# Variable-domain substitutions at the terminal-helix face of an acyl carrier protein

The target is an acyl carrier protein from Arcobacteraceae, a small helical protein of the family that carries growing acyl chains during fatty acid synthesis. The site pairs the start of the chain with its last helix, and its chemistry is mixed. Val4, Ile66, Ile70 and Ile73 offer greasy patches; Asn3, Asn67, Asn74 and Asn77 want polar partners; acidic Asp5 and Glu22 lie close to basic Lys6, Arg7 and Lys71. A binder must cover the hydrophobic strips without stranding the polar groups or setting like charges against each other.

The binder is an antibody Fv with a heavy chain (HC) and a light chain (LC), each numbered sequentially from its first residue. Structures and binding verdicts alike are computed predictions, with no laboratory measurement behind them.

Target sequence: MENVDKRVLKVLKSINSIGNFENSNNFLVDGLVDSLDIIRLITLLETEFEISINALDIVPENFDSINSIIKLINSKN

Starting binder sequence: VH: QVQLKQSGPGLVQPSQSLSITCTVSGFSLTSYGIHWVRQSPGKGLEWLGVIESDGNTDYNTPFTSRLSINKDNSKSQVFFKMNSLQSNDTAIYYCARTKSKNNDYLAYWGQGTLVTVSA VL: DILLTQSPVILSVSPGERVSFSCRASQSIFILLHWYQQRTNGSPRLLIKYASDSADGIPSRFSGSGSGTDFTLSINSVESEDIADYYCQQTSSDQDTFGAGTKLELK

Predicted complex (target, then binder):
Amino acid sequence: MENVDKRVLKVLKSINSIGNFENSNNFLVDGLVDSLDIIRLITLLETEFEISINALDIVPENFDSINSIIKLINSKN
Amino acid sequence: QVQLKQSGPGLVQPSQSLSITCTVSGFSLTSYGIHWVRQSPGKGLEWLGVIESDGNTDYNTPFTSRLSINKDNSKSQVFFKMNSLQSNDTAIYYCARTKSKNNDYLAYWGQGTLVTVSA
Amino acid sequence: DILLTQSPVILSVSPGERVSFSCRASQSIFILLHWYQQRTNGSPRLLIKYASDSADGIPSRFSGSGSGTDFTLSINSVESEDIADYYCQQTSSDQDTFGAGTKLELK
Repeated sequence: MENVDKRVLKVLKSINSIGNFENSNNFLVDGLVDSLDIIRLITLLETEFEISINALDIVPENFDSINSIIKLINSKN
Repeated sequence: QVQLKQSGPGLVQPSQSLSITCTVSGFSLTSYGIHWVRQSPGKGLEWLGVIESDGNTDYNTPFTSRLSINKDNSKSQVFFKMNSLQSNDTAIYYCARTKSKNNDYLAYWGQGTLVTVSA
Repeated sequence: DILLTQSPVILSVSPGERVSFSCRASQSIFILLHWYQQRTNGSPRLLIKYASDSADGIPSRFSGSGSGTDFTLSINSVESEDIADYYCQQTSSDQDTFGAGTKLELK
């Protein structure tokens, strides 16, 4: 199975194939994703990692960096 | 409760093969992969490979030509085999399991199997 | 391959002292860095996962921090049972790797 960071990056690249997510500390500030992209991201993460992302988890700081997404995924395991 | 119990080995002569059985309980091998790690005075902890829940294996590059990991899901056993041992293969060998299917840190460890390769 | 460099090789402390263990990765591993304790004759024991998250049953005196390339394990008040070897592990590459370890000993 691919490593968590590579799986997260693959999901992000499916939303924005040219985005430099690896070097971003905040995807929204850096313009790599918009509000609609976050909705798509949630669905894709739920499918990829077989997790459930609850309404309380849906805040920008949980989805705006690779580190934040990895922490969120770990909290659901 | 999750347990991993390893067979005891012993003294291995140079160029011979090592076989270790890791018998698991408290979980199914169809749900979790089993990793193998060894610990030697010269190189410390080395990740050797994994057999995943679906049976796919991945081996650390230096070991690909001489390492074979297999399992029997119905017996809850994982079989570690390494060929062509030399003195620098003297180590404690561990089997280990991750906490969940989506992570790769090793939360559960076997007791270790000391393997000594005679000089 | 990703190289993990642990420093120092040995930490000598008295009970009650605060200590810190360093692990530096040769490239960014985000937060995919985990810490293990190994007592004499024991198997490795997971302490900290994903840089900062405590594993089940780990005393609160253990904490972890860092991201990217620089990571720290801390014990805020060392107890005699903490005498052990400590290892970091990265899981960002397909070939998992460990640091060489830091030995914690009593003065």

Each design below is compared with the parent sequence, meaning the best design reached so far.

## LC D96R

LC Asp96, in CDR-L3, has no steady contact with the target in the starting model. The substitution swaps its negative charge for a long, positively charged side chain. Probably, D96R leaves the binder holding the target more tightly, and it becomes part of the parent sequence. The new Arg96 hydrogen-bonds to target Asn3. A likely reason is that arginine supplies reach and polarity that suit an asparagine.

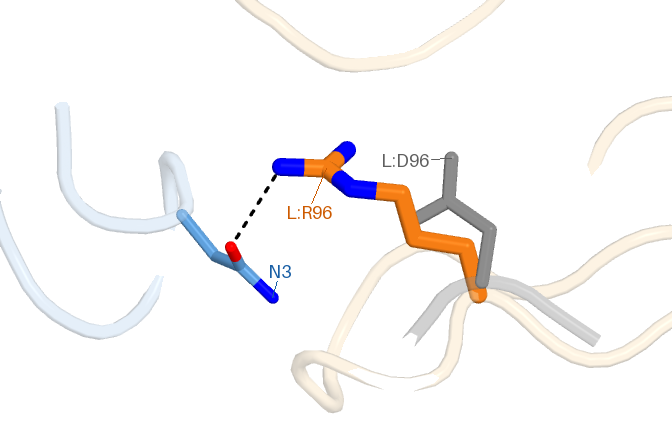
LC D96R near target Asn3, with the old side chain in gray, the new one in orange and the target residue in blue. Only one of the repeated predictions is pictured each time, with dashes for its possible hydrogen bonds; a bond that most other predictions lack is treated as absent in the text.

## HC D104S

HC Asp104, in CDR-H3, makes only slight contact with target Val4. Serine is smaller and uncharged. Carrying D104S, the binder is probably a much weaker one than the parent sequence, which stays unchanged. The model no longer settles on a reliable placement, so no new contacts can be read. So slight a contact does not explain so large a predicted loss.

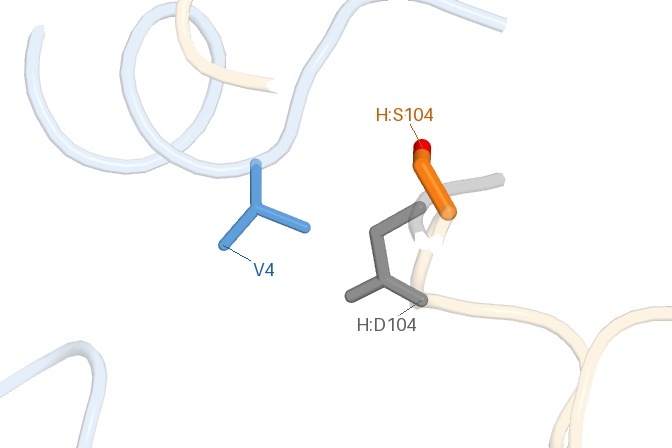
HC D104S near target Val4, with the variant laid onto the parent pose.

## LC F30L with LC D53F

LC Phe30, in CDR-L1, lies against target Asp5, Glu22 and Ile66. LC Asp53, in CDR-L2, hydrogen-bonds to target Asn74. This design shortens the first and makes the second aromatic. The double variant is set against the parent sequence, and its predicted binding is judged far worse; neither change is kept. No dependable interface remains in the model. Phenylalanine cannot replace aspartate's polar contact, which may contribute, but the pair does not show which substitution matters more.

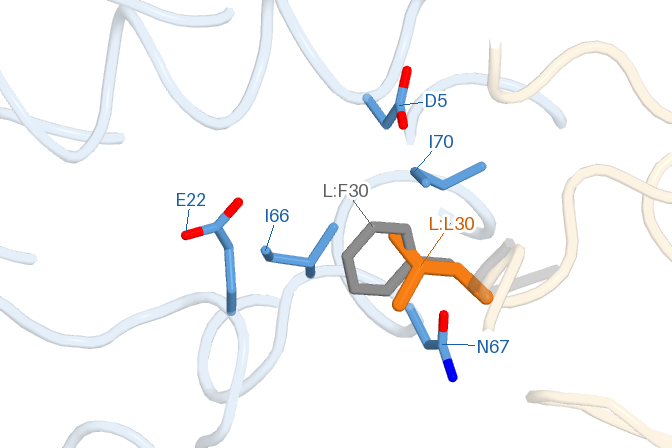
LC F30L near target Asp5, Glu22, Ile66, Asn67 and Ile70.

## HC E52G with HC Y105Q

HC Glu52, in CDR-H2, packs against target Met1 and hydrogen-bonds to its backbone. HC Tyr105, in CDR-H3, just grazes target Asn74. Probably, E52G and Y105Q together leave the binder holding the target far less tightly, and the parent sequence stands. Neither new residue makes a steady contact, and HC Asn102 loses its packing on target Val4. Glycine has no side chain with which to hold Met1, a plausible part of the loss.

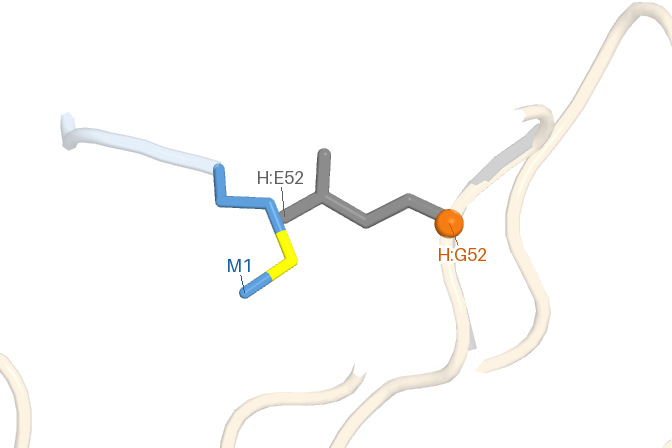
HC E52G near target Met1.

## HC E52D with LC I31A and LC L32Y

HC Glu52 again starts with its packing and hydrogen bond at target Met1. In CDR-L1, LC Ile31 packs on target Asn67, Ile70 and Lys71, while LC Leu32 covers Asp5 and Ile70. Carrying all three substitutions, the binder is probably far weaker than the parent sequence, and none is adopted. The model offers no trustworthy contacts. Alanine gives up much of isoleucine's hydrophobic surface, which may matter here, though the three effects cannot be separated.

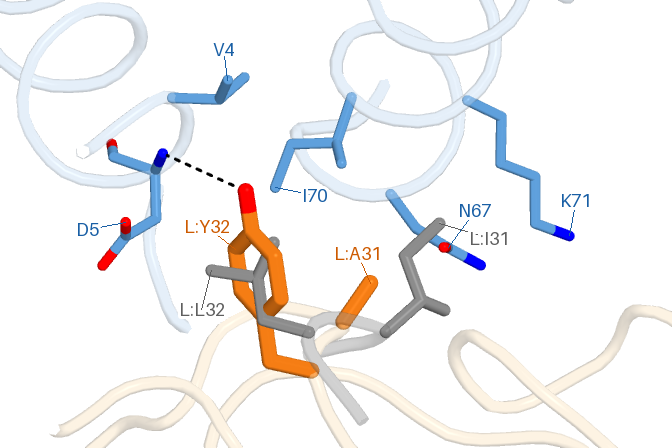
LC I31A and L32Y near target Val4, Asp5, Asn67, Ile70 and Lys71.

## LC L32I with LC K49I

LC Leu32 packs on target Asp5 and Ile70; LC Lys49, a framework residue, hydrogen-bonds to target Asn74. Both become isoleucine. Compared with the parent sequence, this variant is predicted to bind far worse, and it is set aside. Ile32 keeps both neighbors, but Ile49 only brushes Asn74. HC Asn102 gains a hydrogen bond to the backbone of Phe49 and loses Val4, while LC Asp53 now packs on Lys71. Isoleucine's side chain cannot form lysine's hydrogen bond, a likely contributor, although the contacts do not account for the full drop.

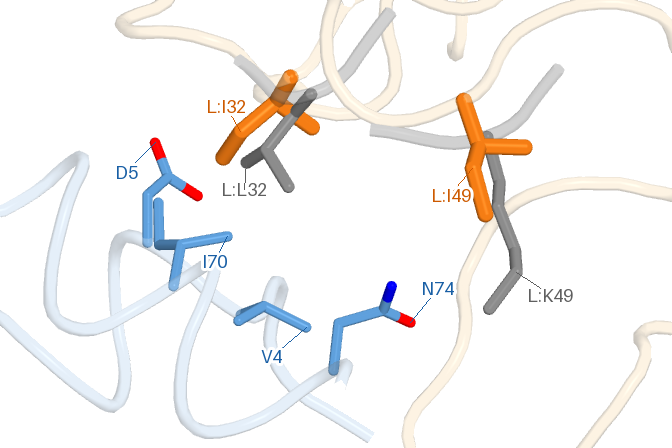
LC L32I and K49I near target Val4, Asp5, Ile70 and Asn74.

## HC N103L

HC Asn103, in CDR-H3, has a marginal contact with target Met1. Leucine is similar in size but hydrophobic. Probably, N103L leaves the binder holding the target far less tightly, so asparagine remains. With this single change the model loses any reliable pose. The parent's faint contact gives no clear reason; the loss of polarity is only a possible factor.

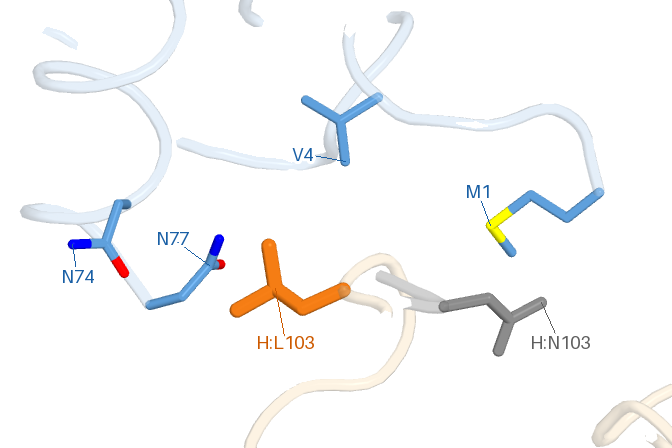
HC N103L near target Met1, Val4, Asn74 and Asn77, with the variant laid onto the parent pose.

## LC F30Y with LC L32Q

LC Phe30 packs on target Asp5, Glu22 and Ile66, and LC Leu32 on Asp5 and Ile70. One substitution adds a hydroxyl to the ring; the other replaces a greasy side chain with an amide. Carrying F30Y and L32Q, the binder is probably no different from the parent sequence, which is retained. Tyr30 keeps Asp5 and Ile66 but not Glu22. Gln32 keeps both neighbors and adds a hydrogen bond to Asp5. The polar gain and the lost packing may roughly cancel.

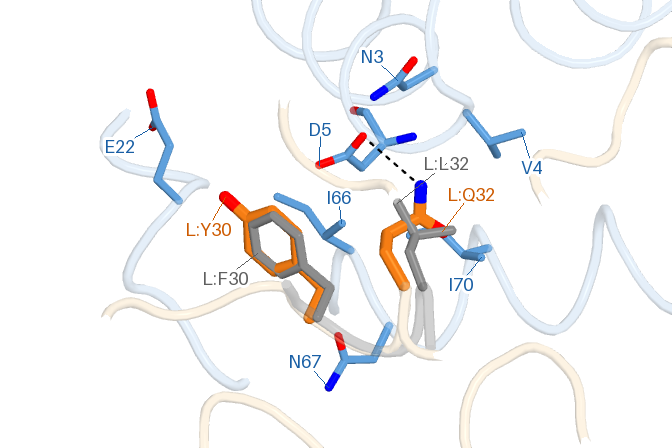
LC F30Y and L32Q near target Asn3, Val4, Asp5, Glu22, Ile66, Asn67 and Ile70.

## LC T91D with LC S92Y

Both positions lie in CDR-L3. The backbones of LC Thr91 and Ser92 each hydrogen-bond to target Asn3, and Ser92 also hydrogen-bonds to target Asp5. The double variant is weighed against the parent sequence, and its predicted binding is judged far worse; neither change is carried forward. No confident arrangement survives. An added aspartate this close to acidic Asp5 may be unfavorable, but the bulk of Tyr92 could equally be responsible.

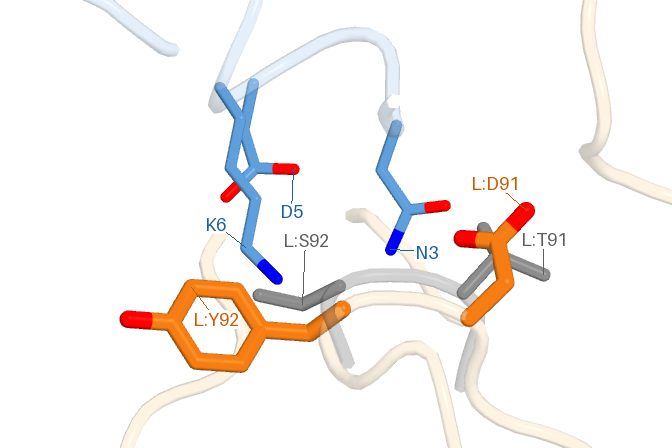
LC T91D and S92Y near target Asn3, Asp5 and Lys6.

## HC N102L with LC S92G

HC Asn102, in CDR-H3, packs on target Val4 and hydrogen-bonds to Arg7. LC Ser92 binds Asn3 through its backbone and also hydrogen-bonds to Asp5. Probably, N102L and S92G together leave the binder holding the target far less tightly, and both original residues stay. The model yields no dependable contacts. Leucine's side chain cannot hydrogen-bond to Arg7, a reasonable partial explanation, with the share due to glycine unknown.

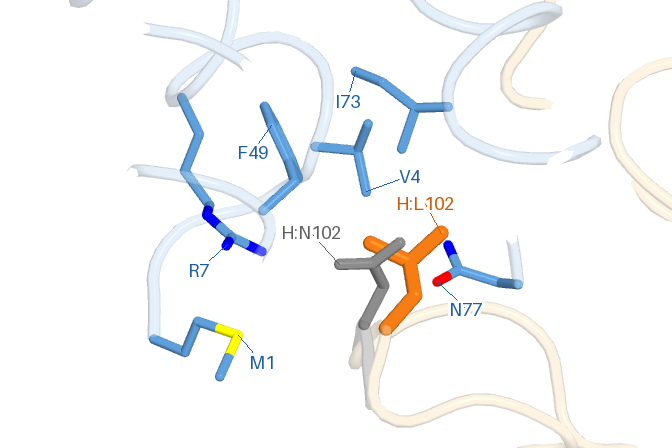
HC N102L near target Met1, Val4, Arg7, Phe49, Ile73 and Asn77, with the variant laid onto the parent pose.

## LC F30S with LC L32Y and LC Y50Q

LC Phe30 packs on target Asp5, Glu22 and Ile66; LC Leu32 on Asp5 and Ile70; and LC Tyr50, in CDR-L2, on Ile70 and Asn74. Carrying the three substitutions, the binder is probably far weaker than the parent sequence, which is unchanged. No reliable interface is modelled. Serine and glutamine replace two aromatic rings, so reduced hydrophobic cover is a likely factor, though no single change can be blamed.

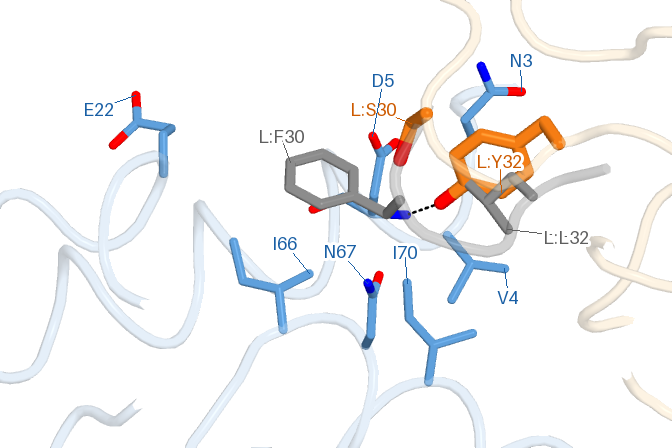
LC F30S and L32Y near target Asn3, Val4, Asp5, Glu22, Ile66, Asn67 and Ile70.

## HC D58Y with LC S93T

HC Asp58, in CDR-H2, has no steady target contact, while the backbone of LC Ser93, in CDR-L3, hydrogen-bonds to target Asn3. This variant is compared with the parent sequence, and its predicted binding is judged better; both substitutions are carried forward. Tyr58 packs on target Met1 and hydrogen-bonds to its backbone. HC Trp47, Val50 and Asn103 also come to rest on Met1. In exchange, HC Glu52 loses its hydrogen bond there, LC Thr91 loses its backbone bond to Asn3, and Thr93 touches Asn3 only lightly. Tyrosine's large aromatic surface probably suits Met1, but the pair was not tested apart.

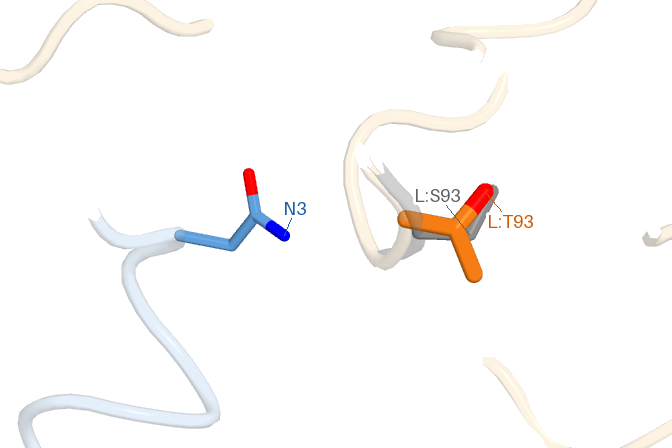
LC S93T near target Asn3.

## HC S100K with LC L32M and LC Y50L

HC Ser100, in CDR-H3, packs on target Asn77, LC Leu32 on Asp5 and Ile70, and LC Tyr50 on Ile70 and Asn74. Probably, the three substitutions leave the binder holding the target just as tightly, and the parent sequence is kept. Lys100 hydrogen-bonds to the backbone of target Ser75, Met32 adds Val4, and Leu50 adds Lys71. HC Asn102 leaves Val4 and Arg7 for Phe49 and Ile73, hydrogen-bonding to the Phe49 backbone, while HC Trp47 loses Met1. Gains and losses may offset.

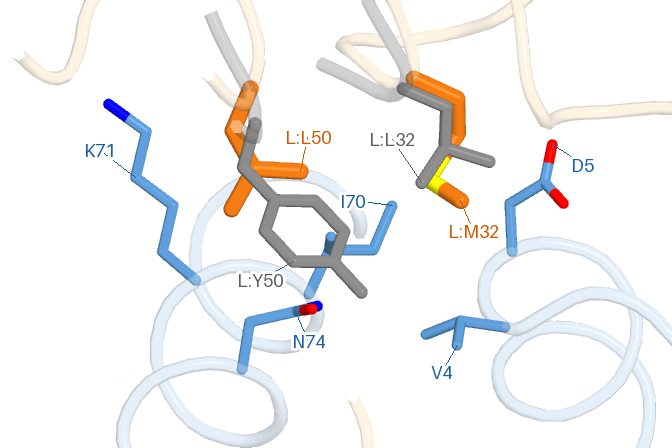
LC L32M and Y50L near target Val4, Asp5, Ile70, Lys71 and Asn74.

## HC S100T with LC L32I

HC Ser100 packs on target Asn77, and LC Leu32 on Asp5 and Ile70. Both substitutions are modest in size. Carrying S100T and L32I, the binder is probably far weaker than the parent sequence, and neither is retained. Thr100 and Ile32 keep their predecessors' contacts; the recorded loss is HC Asn102's packing on Val4. That seems too little to explain the size of the predicted drop.

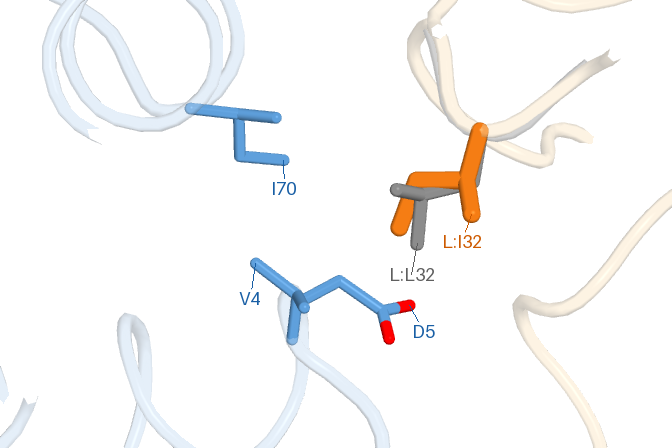
LC L32I near target Val4, Asp5 and Ile70.

## HC K101R with LC F30Y and LC Y50L

HC Lys101, in CDR-H3, has no steady target contact. LC Phe30 now packs on target Asp5 and Ile66, and LC Tyr50 on Ile70 and Asn74. The triple variant is set against the parent sequence, and its predicted binding is judged better; all three changes enter the parent. Arg101 hydrogen-bonds to Asn77 through its backbone, Tyr30 keeps both neighbors, and Leu50 keeps only Asn74. HC Asn102 shifts from Val4 to Phe49 and Ile73, with a hydrogen bond to the Phe49 backbone. HC Trp47 releases Met1 and HC Ser100 releases Asn77. The new CDR-H3 contacts may outweigh these losses, but no one substitution earns the credit.

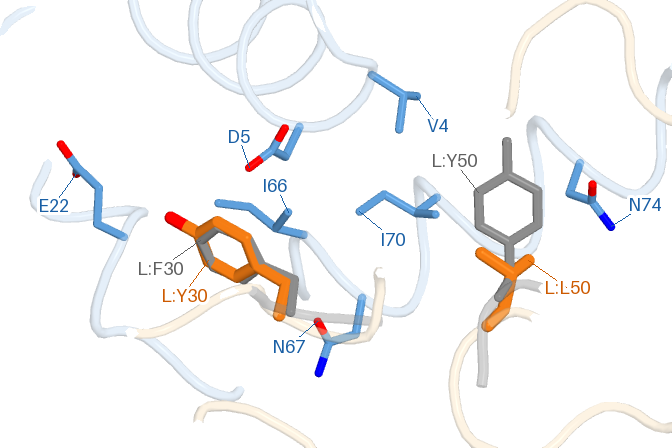
LC F30Y and Y50L near target Val4, Asp5, Glu22, Ile66, Asn67, Ile70 and Asn74.

## HC N103T with HC D104E and LC Y30I

HC Asn103 now hydrogen-bonds to target Asn74, HC Asp104 lightly touches Met1 and Asn3, and LC Tyr30 packs on Asp5 and Ile66. Probably, this combination leaves the binder holding the target far less tightly, and it is not adopted. Thr103 packs on Asn74 without the hydrogen bond. Glu104 gains packing on Asn3 and Val4 and a hydrogen bond to the Val4 backbone. Ile30 has only weak contacts, HC Tyr105 loses Asn74, and LC Thr93 loses its backbone bond to Asn3. Losing the aromatic ring at LC 30 may contribute, but the changes are not separable.

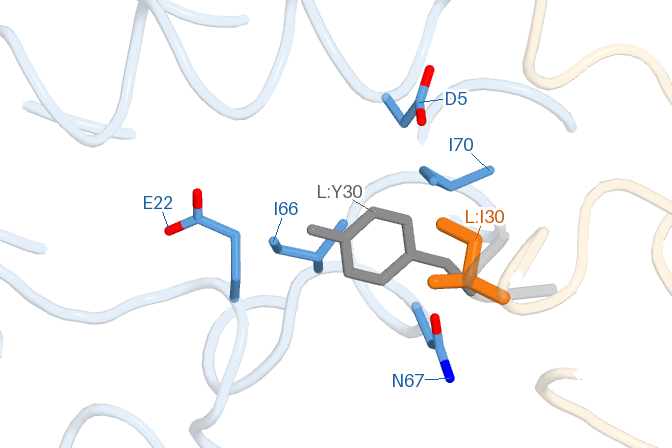
LC Y30I near target Asp5, Glu22, Ile66, Asn67 and Ile70.

## Final design

The best design carries HC D58Y and K101R with LC F30Y, Y50L, S93T and D96R. It is predicted to be far better than the starting binder.

Final binder sequence: VH: QVQLKQSGPGLVQPSQSLSITCTVSGFSLTSYGIHWVRQSPGKGLEWLGVIESDGNTYYNTPFTSRLSINKDNSKSQVFFKMNSLQSNDTAIYYCARTKSRNNDYLAYWGQGTLVTVSA VL: DILLTQSPVILSVSPGERVSFSCRASQSIYILLHWYQQRTNGSPRLLIKLASDSADGIPSRFSGSGSGTDFTLSINSVESEDIADYYCQQTSTDQRTFGAGTKLELK

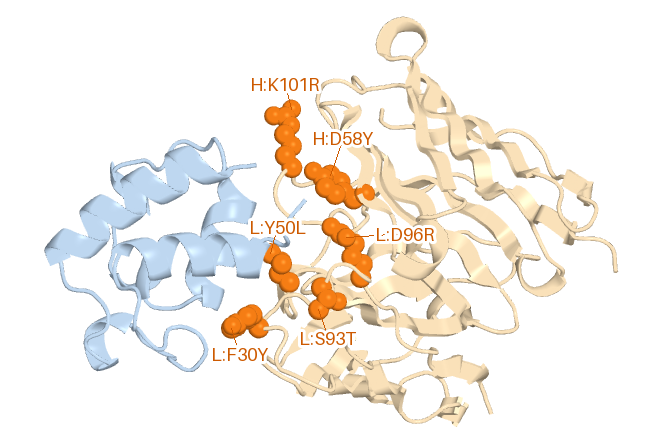
The whole final complex, with the target in pale blue, the binder in pale orange and the side chains that differ from the start as orange spheres.

## What this target wants from a binder

The predictions favor a large aromatic residue at HC 58 against target Met1, with Glu52 retained beside it; both replacements tried at 52 came in designs that fared far worse. In CDR-H3, they favor asparagine at 102 and 103, facing Phe49, Ile73 and Asn74, and aspartate at 104. Leucine at 103 and serine at 104 each failed alone. Arginine at 101 appears in an improved design, but only alongside other changes.

On the light chain, position 30 favors an aromatic ring over Asp5 and Ile66: tyrosine is accepted, whereas leucine, serine and isoleucine appear only in much weaker combinations. Position 32 favors leucine; methionine and glutamine occur in equivalent designs, tyrosine and isoleucine in far weaker ones. Leucine serves at 50. Asp53 suits Lys71, and Ser92 suits the polar stretch from Asn3 to Lys6. Arginine at 96 is the one improvement isolated as a single substitution, although its bond to Asn3 is not among the final model's main contacts.

The predictions advise against trading polar CDR-H3 side chains for greasy ones, stripping hydrophobic cover from CDR-L1, or adding acidic or bulky groups at LC 91 and 92. Where substitutions came together, these remain cautious inferences. Preserved contacts are no guarantee either, as isoleucine at LC 32 shows.